# Fitting a minibinder to a DUF2555 protein

The surface this binder covers is mostly helical, with a phenylalanine, a leucine and a tryptophan forming a hydrophobic patch bordered by charged side chains. It belongs to the target, a DUF2555 domain-containing protein from Cyanobacteriota.

Target sequence: MKALHFSRQEIEKITDTELAALATRLEQDEYTSPFEGLQDWHLLRAIAFQRPEMIEPYLYLLDLEAYDEA

The binder is an 85-residue minibinder that starts as: SSPEEEFAEYIIEKYRENGYEVAMEELKNKIEELLRKIKEKGIDTKGAEKPLRKFVNELDLDNLSEEEAKERFELVFSILMSMLQ

Predicted starting complex, target first:
């Protein structure tokens, strides 16, 4: 509760369609204001904490590195 | 009041008392301090650094109301604190 601005109820109500739209905005990175990009990034991260199975296809947008090359 | 509100009011007071450049320097210093603490916990900050850098570089306190500035500072602090948890 204290760790997040987004309520648990708000995150629970997010549909697959809304998540796909959020992911598209983050992927295109065509925000007119960096504040809006920061808000979208924050929302995606909040979803990842509360609904991890829903967010799994979009984790790459949180810039989590996977490297295993030598 | 909440830690997010206290953070925002701290930066706004720096702006009121010392002006734009002092407030922005303090904001940058606080963000760097929190990112360092997050990195010390082994948490990857790369995803947040780009949007935070864009935010700081484009922030124009002289053209924001105090309520608009408070909203932005509270968001920044909330993001960083959520990474620490």
């Amino acid at each position: 509760m204290k760790a997040l601005h987004f309520s648990r109820q708000e995150i629970e109500k997010i549909t697959d369609t809304e998540l796909a739209a959020l992911a598209t905005r983050l992927e295109q990175d065509e925000y007119t204001s960096p504040f809006e990009g920061l808000q979208d990034w924050h929302l995606l991260r909040a979803i990842a904490f509360q609904r991890p199975e829903m967010i799994e296809p979009y984790l790459y947008l949180l810039d989590l590195e996977a490297y295993d090359e030598a | 009041s909440s830690p997010e509100e206290e953070f925002a009011e701290y930066i706004i007071e720096k702006y009121r008392e010392n002006g734009y450049e002092v407030a922005m320097e303090e904001l940058k210093n606080k963000i760097e301090e929190l990112l360092r603490k997050i990195k010390e916990k082994g948490i990857d900050t790369k995803g947040a650094e780009k949007p935070l850098r864009k935010f700081v570089n484009e922030l124009d306190l002289d053209n924001l109301s105090e309520e608009e500035a408070k909203e932005r500072f509270e968001l920044v602090f909330s993001i960083l604190m959520s990474m620490l948890q």

Binder helices 3 and 4 lie across the patch. The binder's P51, L52, F55, L75 and I79 surround target L38, while its A48 and I79 rest against target W41 and its R72 and L75 meet target F35. At the edge, binder K54 forms a salt bridge with target D29.

All the structures and binding effects described here are computed predictions, and none has been measured. Each trial mutates the best design so far, called the parent, and is compared with it.

## Around the target's W41 and F35

In trial 1, K46Y+G47R is predicted to lower affinity. In the parent, binder K46 only grazes target D63 and E65, and the backbone of binder G47 hydrogen-bonds to target W41. The variant cannot be placed on the target with confidence, so its contacts are unknown. The new side chains may fit poorly at the start of helix 3, but their effects cannot be separated.

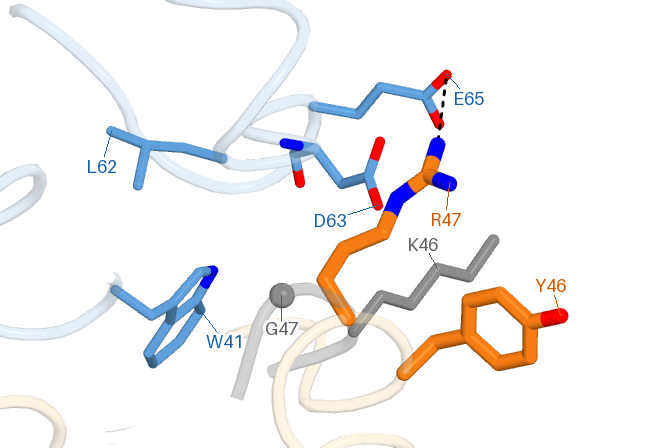
K46Y+G47R is shown near target W41, L62, D63 and E65, with old side chains in gray, new ones in orange and target residues in blue. Here and below, any dashes link polar atoms that lie close in one sampled model; some don't hold up in repeat predictions, and the text doesn't count them.

With E71T in trial 2, the variant is expected to roughly match the parent, which stays in place. Binder E71, on helix 4, only brushes target F35, so there may be little to lose by shortening it. The model gives no reliable position for the threonine.

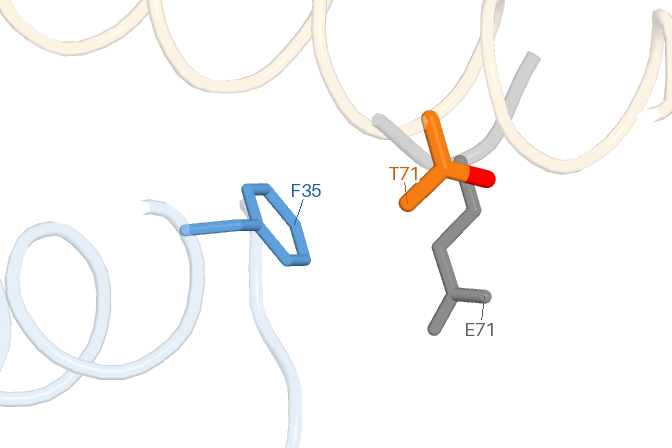
E71T is shown beside target F35.

According to the prediction, R72V in trial 3 makes the binder worse at holding the target. Binder R72 lies against target F35, and the long arm of an arginine can cover an aromatic ring well. A short, branched valine may not reach it, although the variant's binding geometry is too uncertain to confirm this.

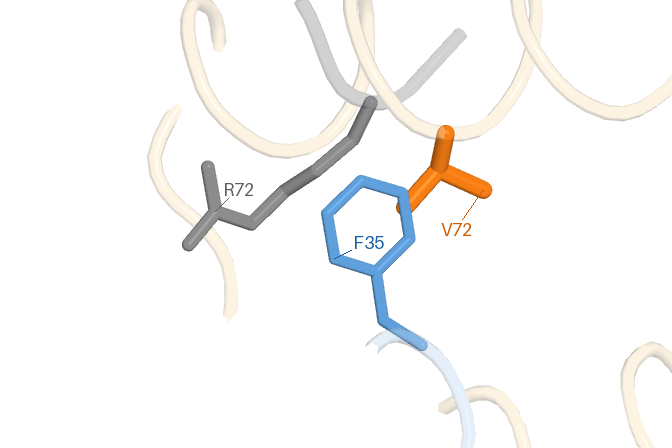
R72V is shown beside target F35.

## Helix 3, opposite the target's L38

In trial 4, P51R is predicted to raise affinity greatly, and the variant becomes the parent. The proline sits against target L38, whereas the arginine forms a salt bridge with target D29 and lies along target W41. Arginine seems well suited to a spot where an acid neighbors an aromatic ring, since it offers charge to one and a broad surface to the other. Removing a proline may also steady the helix.

Nearby contacts shift too. Binder K50 gains a salt bridge with target D63, and binder D44 hydrogen-bonds to the backbone of target E65, though this brings two acids close together. Binder G47 loses its hydrogen bond to target W41.

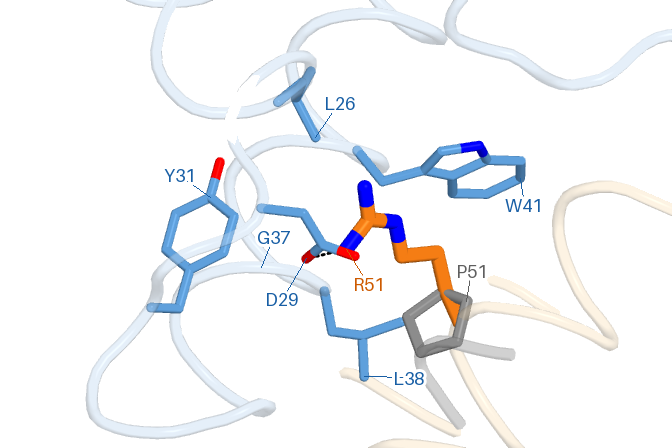
P51R is shown among target L26, D29, Y31, L38 and W41.

## Helix 1 and the target's N-terminus

Trial 5 makes E4Y, and the parent is expected to remain the better binder. Binder E4, on helix 1, has no consistent contact with the target, and the tyrosine only skims target H5. The large ring therefore adds very little interface in exchange for the lost charge.

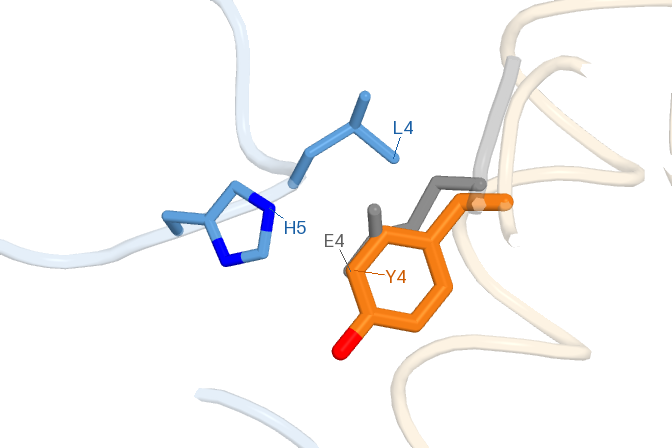
E4Y is shown near target L4 and H5.

E4L, in trial 6, also weakens the binder's predicted hold. Neither glutamate nor leucine makes a lasting target contact here, so the contacts do not explain the result. Both replacements remove a negative charge near the start of a helix, where such a charge is often stabilizing, which is one possible cause.

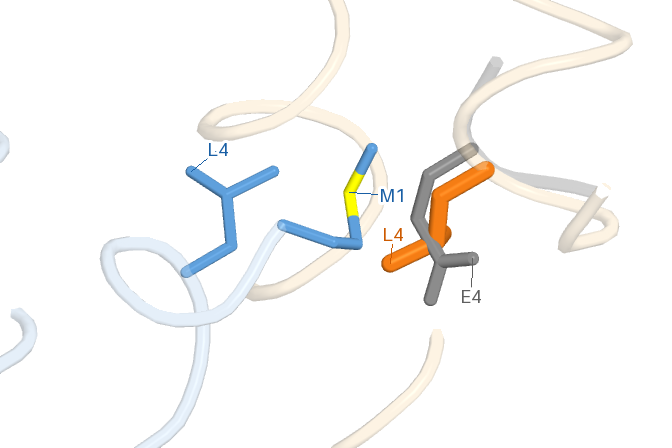
E4L is shown with target M1 and L4.

## The middle of the interface

In trial 7, R51L is predicted to lower affinity sharply. The leucine packs against target L38 and W41, and binder I79 also picks up W41, but the salt bridge from position 51 to target D29 is gone. So are the links from binder D44 and K50 to target E65 and D63. Hydrophobic packing alone appears unable to replace arginine's reach and polar tip. Because leucine is a good helix former, the result also suggests that P51R does more than remove a proline.

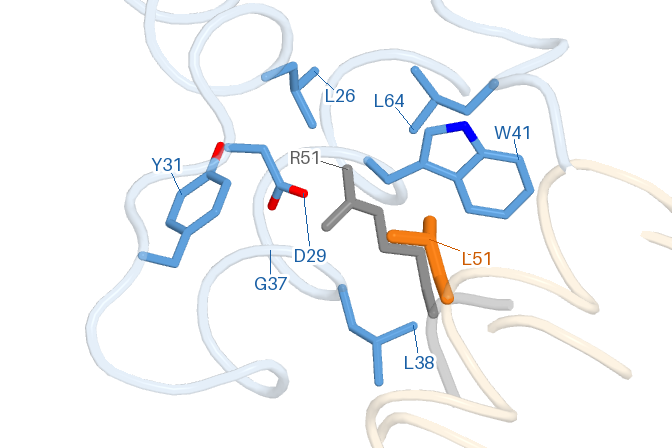
R51L is shown among target D29, Y31, L38, W41 and L64.

With R51G+L75S in trial 8, the parent is expected to be by far the better binder. Glycine removes the side chain that engages target D29 and W41. Serine puts a small polar group where binder L75, on helix 4, touches target F35, L38, Q39 and H42. No dependable model of the complex emerges, and either mutation or both could be responsible.

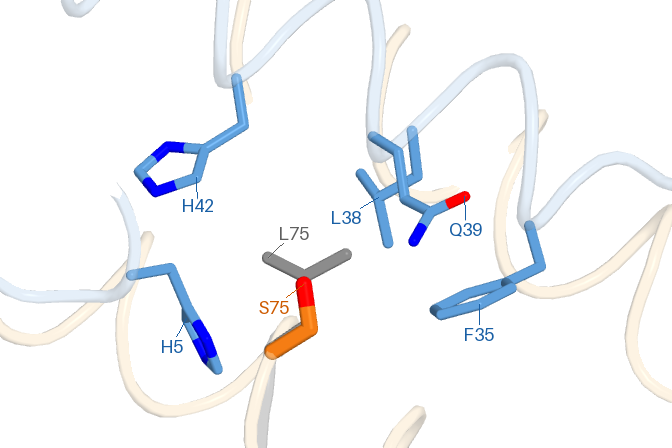
L75S is shown near target F35, L38, Q39 and H42, with the variant laid onto the parent's pose.

## The rim at the target's P34 and F35

R72H, in trial 9, is predicted to leave the binder about as good at holding the target, and it is not carried forward. Histidine keeps the contact with target F35, while binder F55 shifts from target F35 to P34 and binder K50 loses its salt bridge to target D63. Together with R72V, this suggests that position 72 needs a long or flat side chain to cover the ring, and that a full positive charge is optional.

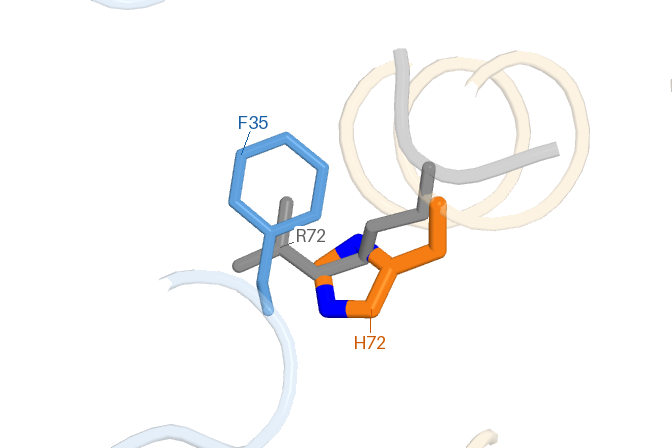
R72H is shown beside target F35.

In trial 10, K54H lowers the computed affinity. Binder K54 pairs with target D29, whereas the histidine settles against target P34. Being shorter and mostly uncharged, histidine is probably a poor substitute in a salt bridge. Farther along, binder D44 and K50 lose their polar links to target E65 and D63, with D44 ending up near the like charge of D63 and K50 against target L64.

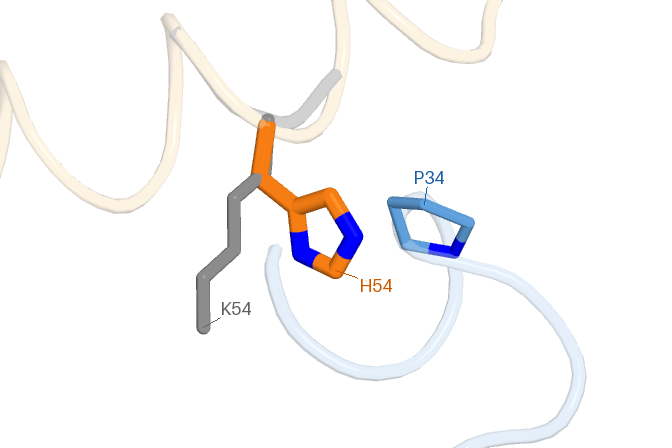
K54H is shown beside target P34, with the parent binder laid onto the new pose.

## Helix 4, from the target's L4 to H42

Trial 11 introduces E74Y, and the parent is expected to bind better than the variant. Binder E74 has no stable target contact in this parent, while the tyrosine reaches target L4. However, binder D44 and K50 again lose their hydrogen bond and salt bridge, and D44 approaches target D63. The bulky ring may gain its contact at the price of a poorer fit elsewhere.

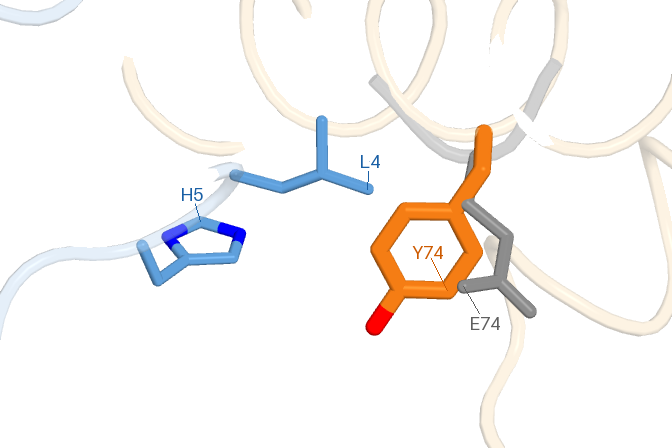
E74Y is shown near target L4 and H5.

According to the prediction, R72H+E74K in trial 12 makes the binder no better or worse overall, so the parent stays. The histidine lies against target F35 and the lysine against target L4. Binder D44 loses both its hydrogen bond and its like-charge encounter with target E65. The salt bridge from binder R51 to target D29 also drops out, a hint that this bridge is not the whole of that arginine's value.

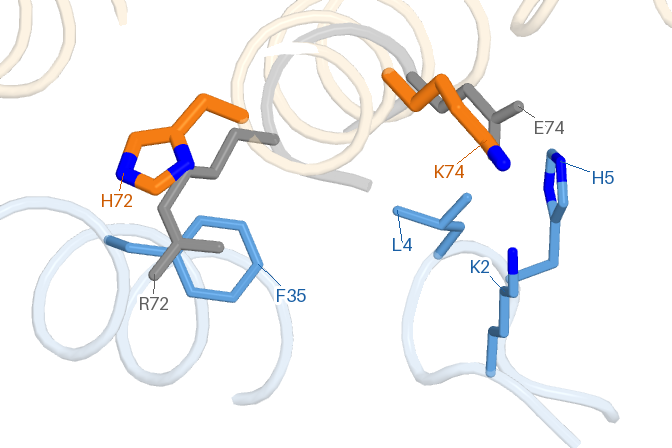
R72H+E74K is shown with target K2, L4, H5 and F35.

In trial 13, I79V is predicted to preserve affinity and is not adopted. Binder I79 touches target L38 and H42, and valine keeps both while adding W41. Binder M83 gains target R45, but binder F55 and L75 lose target L38 and H42, respectively. A slightly smaller hydrophobic side chain seems to be accommodated by modest repacking.

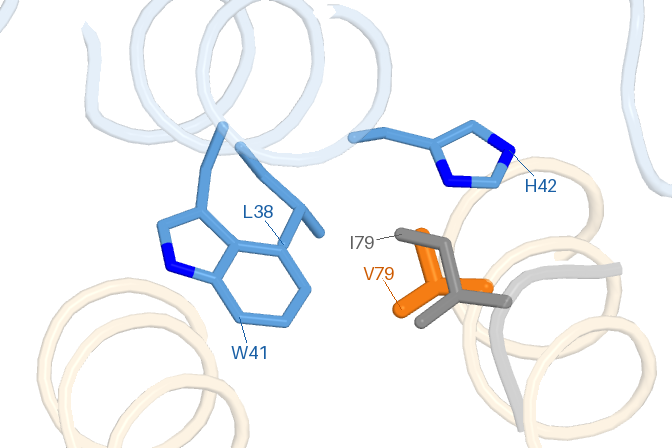
I79V is shown with target L38, W41 and H42.

With S78V in trial 14, the variant is expected to outperform the parent, and it takes over, carrying P51R+S78V. The serine touches target L4 and hydrogen-bonds to its backbone. Valine gives up that bond and packs against both L4 and H5, which suggests that this target loop benefits more from nonpolar cover.

Binder M83 also meets target R45. The predicted gain comes even though binder D44 moves near target D63 and the polar links from binder D44 and K50 disappear, so those links look dispensable.

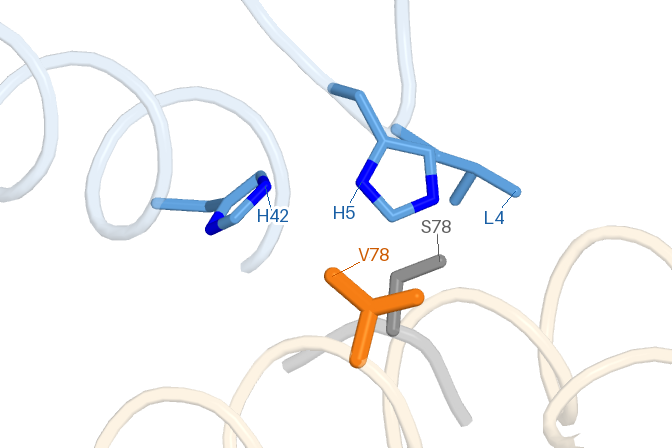
S78V is shown with target L4, H5 and H42.

I79N, in trial 15, is predicted to make the binder far worse at holding the target. The isoleucine sits against target L38 and H42, and the asparagine variant has no trustworthy bound arrangement. Since valine is tolerated here, polarity is the likelier problem: an amide is costly to bury without hydrogen-bonding partners.

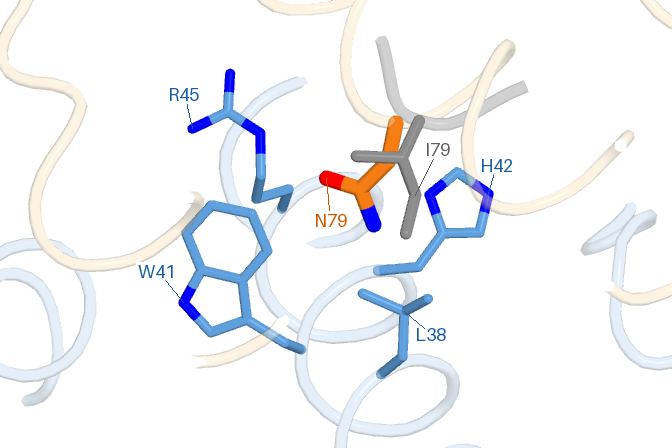
I79N is shown with target L38, W41, H42 and R45.

In trial 16, E74D+L75M greatly lowers the modelled affinity. Position 74 touches target L4 as either acid. Methionine keeps the leucine's contacts with target L4, F35, L38 and H42 but loses Q39. So small a change hardly explains so large a drop. A flexible methionine may fill the site less snugly, but neither mutation is tested alone.

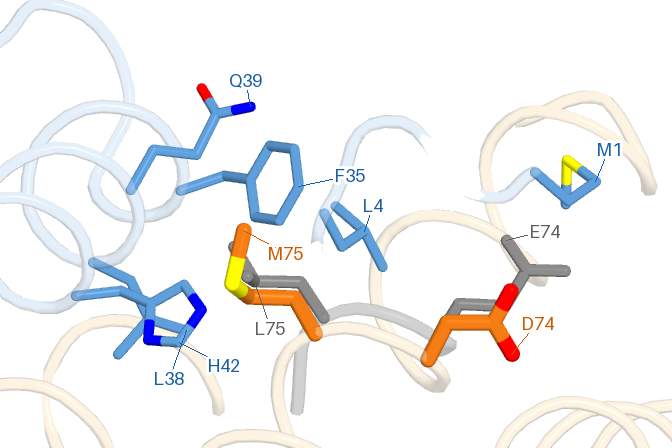
E74D+L75M is shown with target L4, F35, L38, Q39 and H42.

## The two ends of the helix 3 contact

With E58I in trial 17, the parent is expected to stay the stronger binder. Both glutamate and isoleucine rest on target P34, so the more hydrophobic side chain finds no new partner, and binder M83 loses touch with target R45. The local contacts offer no clear cause, although a charged residue may simply suit this edge position better.

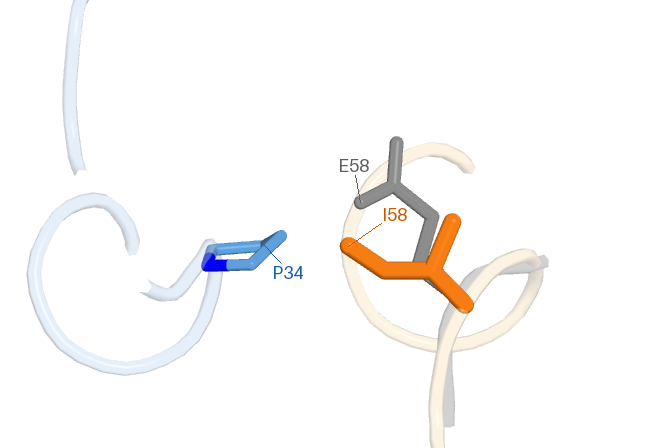
E58I is shown beside target P34.

According to the prediction, G47K+A48V in trial 18 makes the binder better at holding the target, and the variant becomes the parent. Binder G47 only grazes target W41, L62 and D63. The lysine stretches along the target from Y60 through L61 and L62 to D63, hydrogen-bonding to the backbone of Y60. Valine keeps the alanine's contact with target W41.

The backbone at binder positions 46, 47 and 48 now hydrogen-bonds to target D63, plausibly because the start of a helix offers free NH groups that suit an acid. Binder M83 also gains target W41, while binder K46 leaves target E65. The lysine's contacts are the more conspicuous, but the credit belongs to the pair.

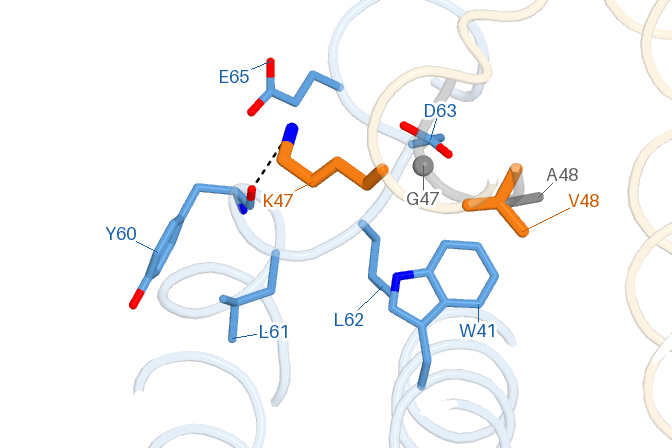
G47K+A48V is shown with target W41, Y60, L61, L62, D63 and E65.

## The interface as a whole

The best design carries G47K+A48V+P51R+S78V. It is predicted to bind far better than the starting design, and its interface is modelled with confidence.

Final sequence: SSPEEEFAEYIIEKYRENGYEVAMEELKNKIEELLRKIKEKGIDTKKVEKRLRKFVNELDLDNLSEEEAKERFELVFVILMSMLQ

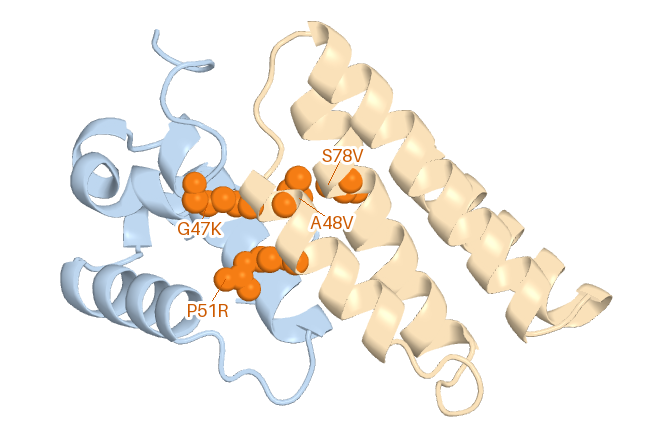
The whole final complex is shown with the target in pale blue, the binder in pale orange and the side chains that differ from the start as orange spheres.

The predictions favor a hydrophobic center, with binder L52, F55, L75 and I79 gathered around target L38 and its neighbors. Position 79 accepts isoleucine or valine, and valine does better than serine at 78, beside target L4 and H5. At 72, either arginine or histidine can cover target F35.

Around that center, they favor long, positively charged side chains on helix 3. Binder R51 brings the largest predicted gain, reaching target D29, W41 and, in the final design, the backbone of L26, while binder K54 also pairs with D29. Binder K47 and V48 together engage target W41 and the stretch from Y60 to D63.

The predictions argue against asparagine at binder position 79, leucine or proline at 51, histidine at 54 and valine at 72. They also disfavor K46Y+G47R and both pairs that replace L75, so that leucine is safest kept. At the periphery, they favor leaving the glutamates at binder positions 4, 58 and 74 over trading them for large hydrophobic or aromatic side chains.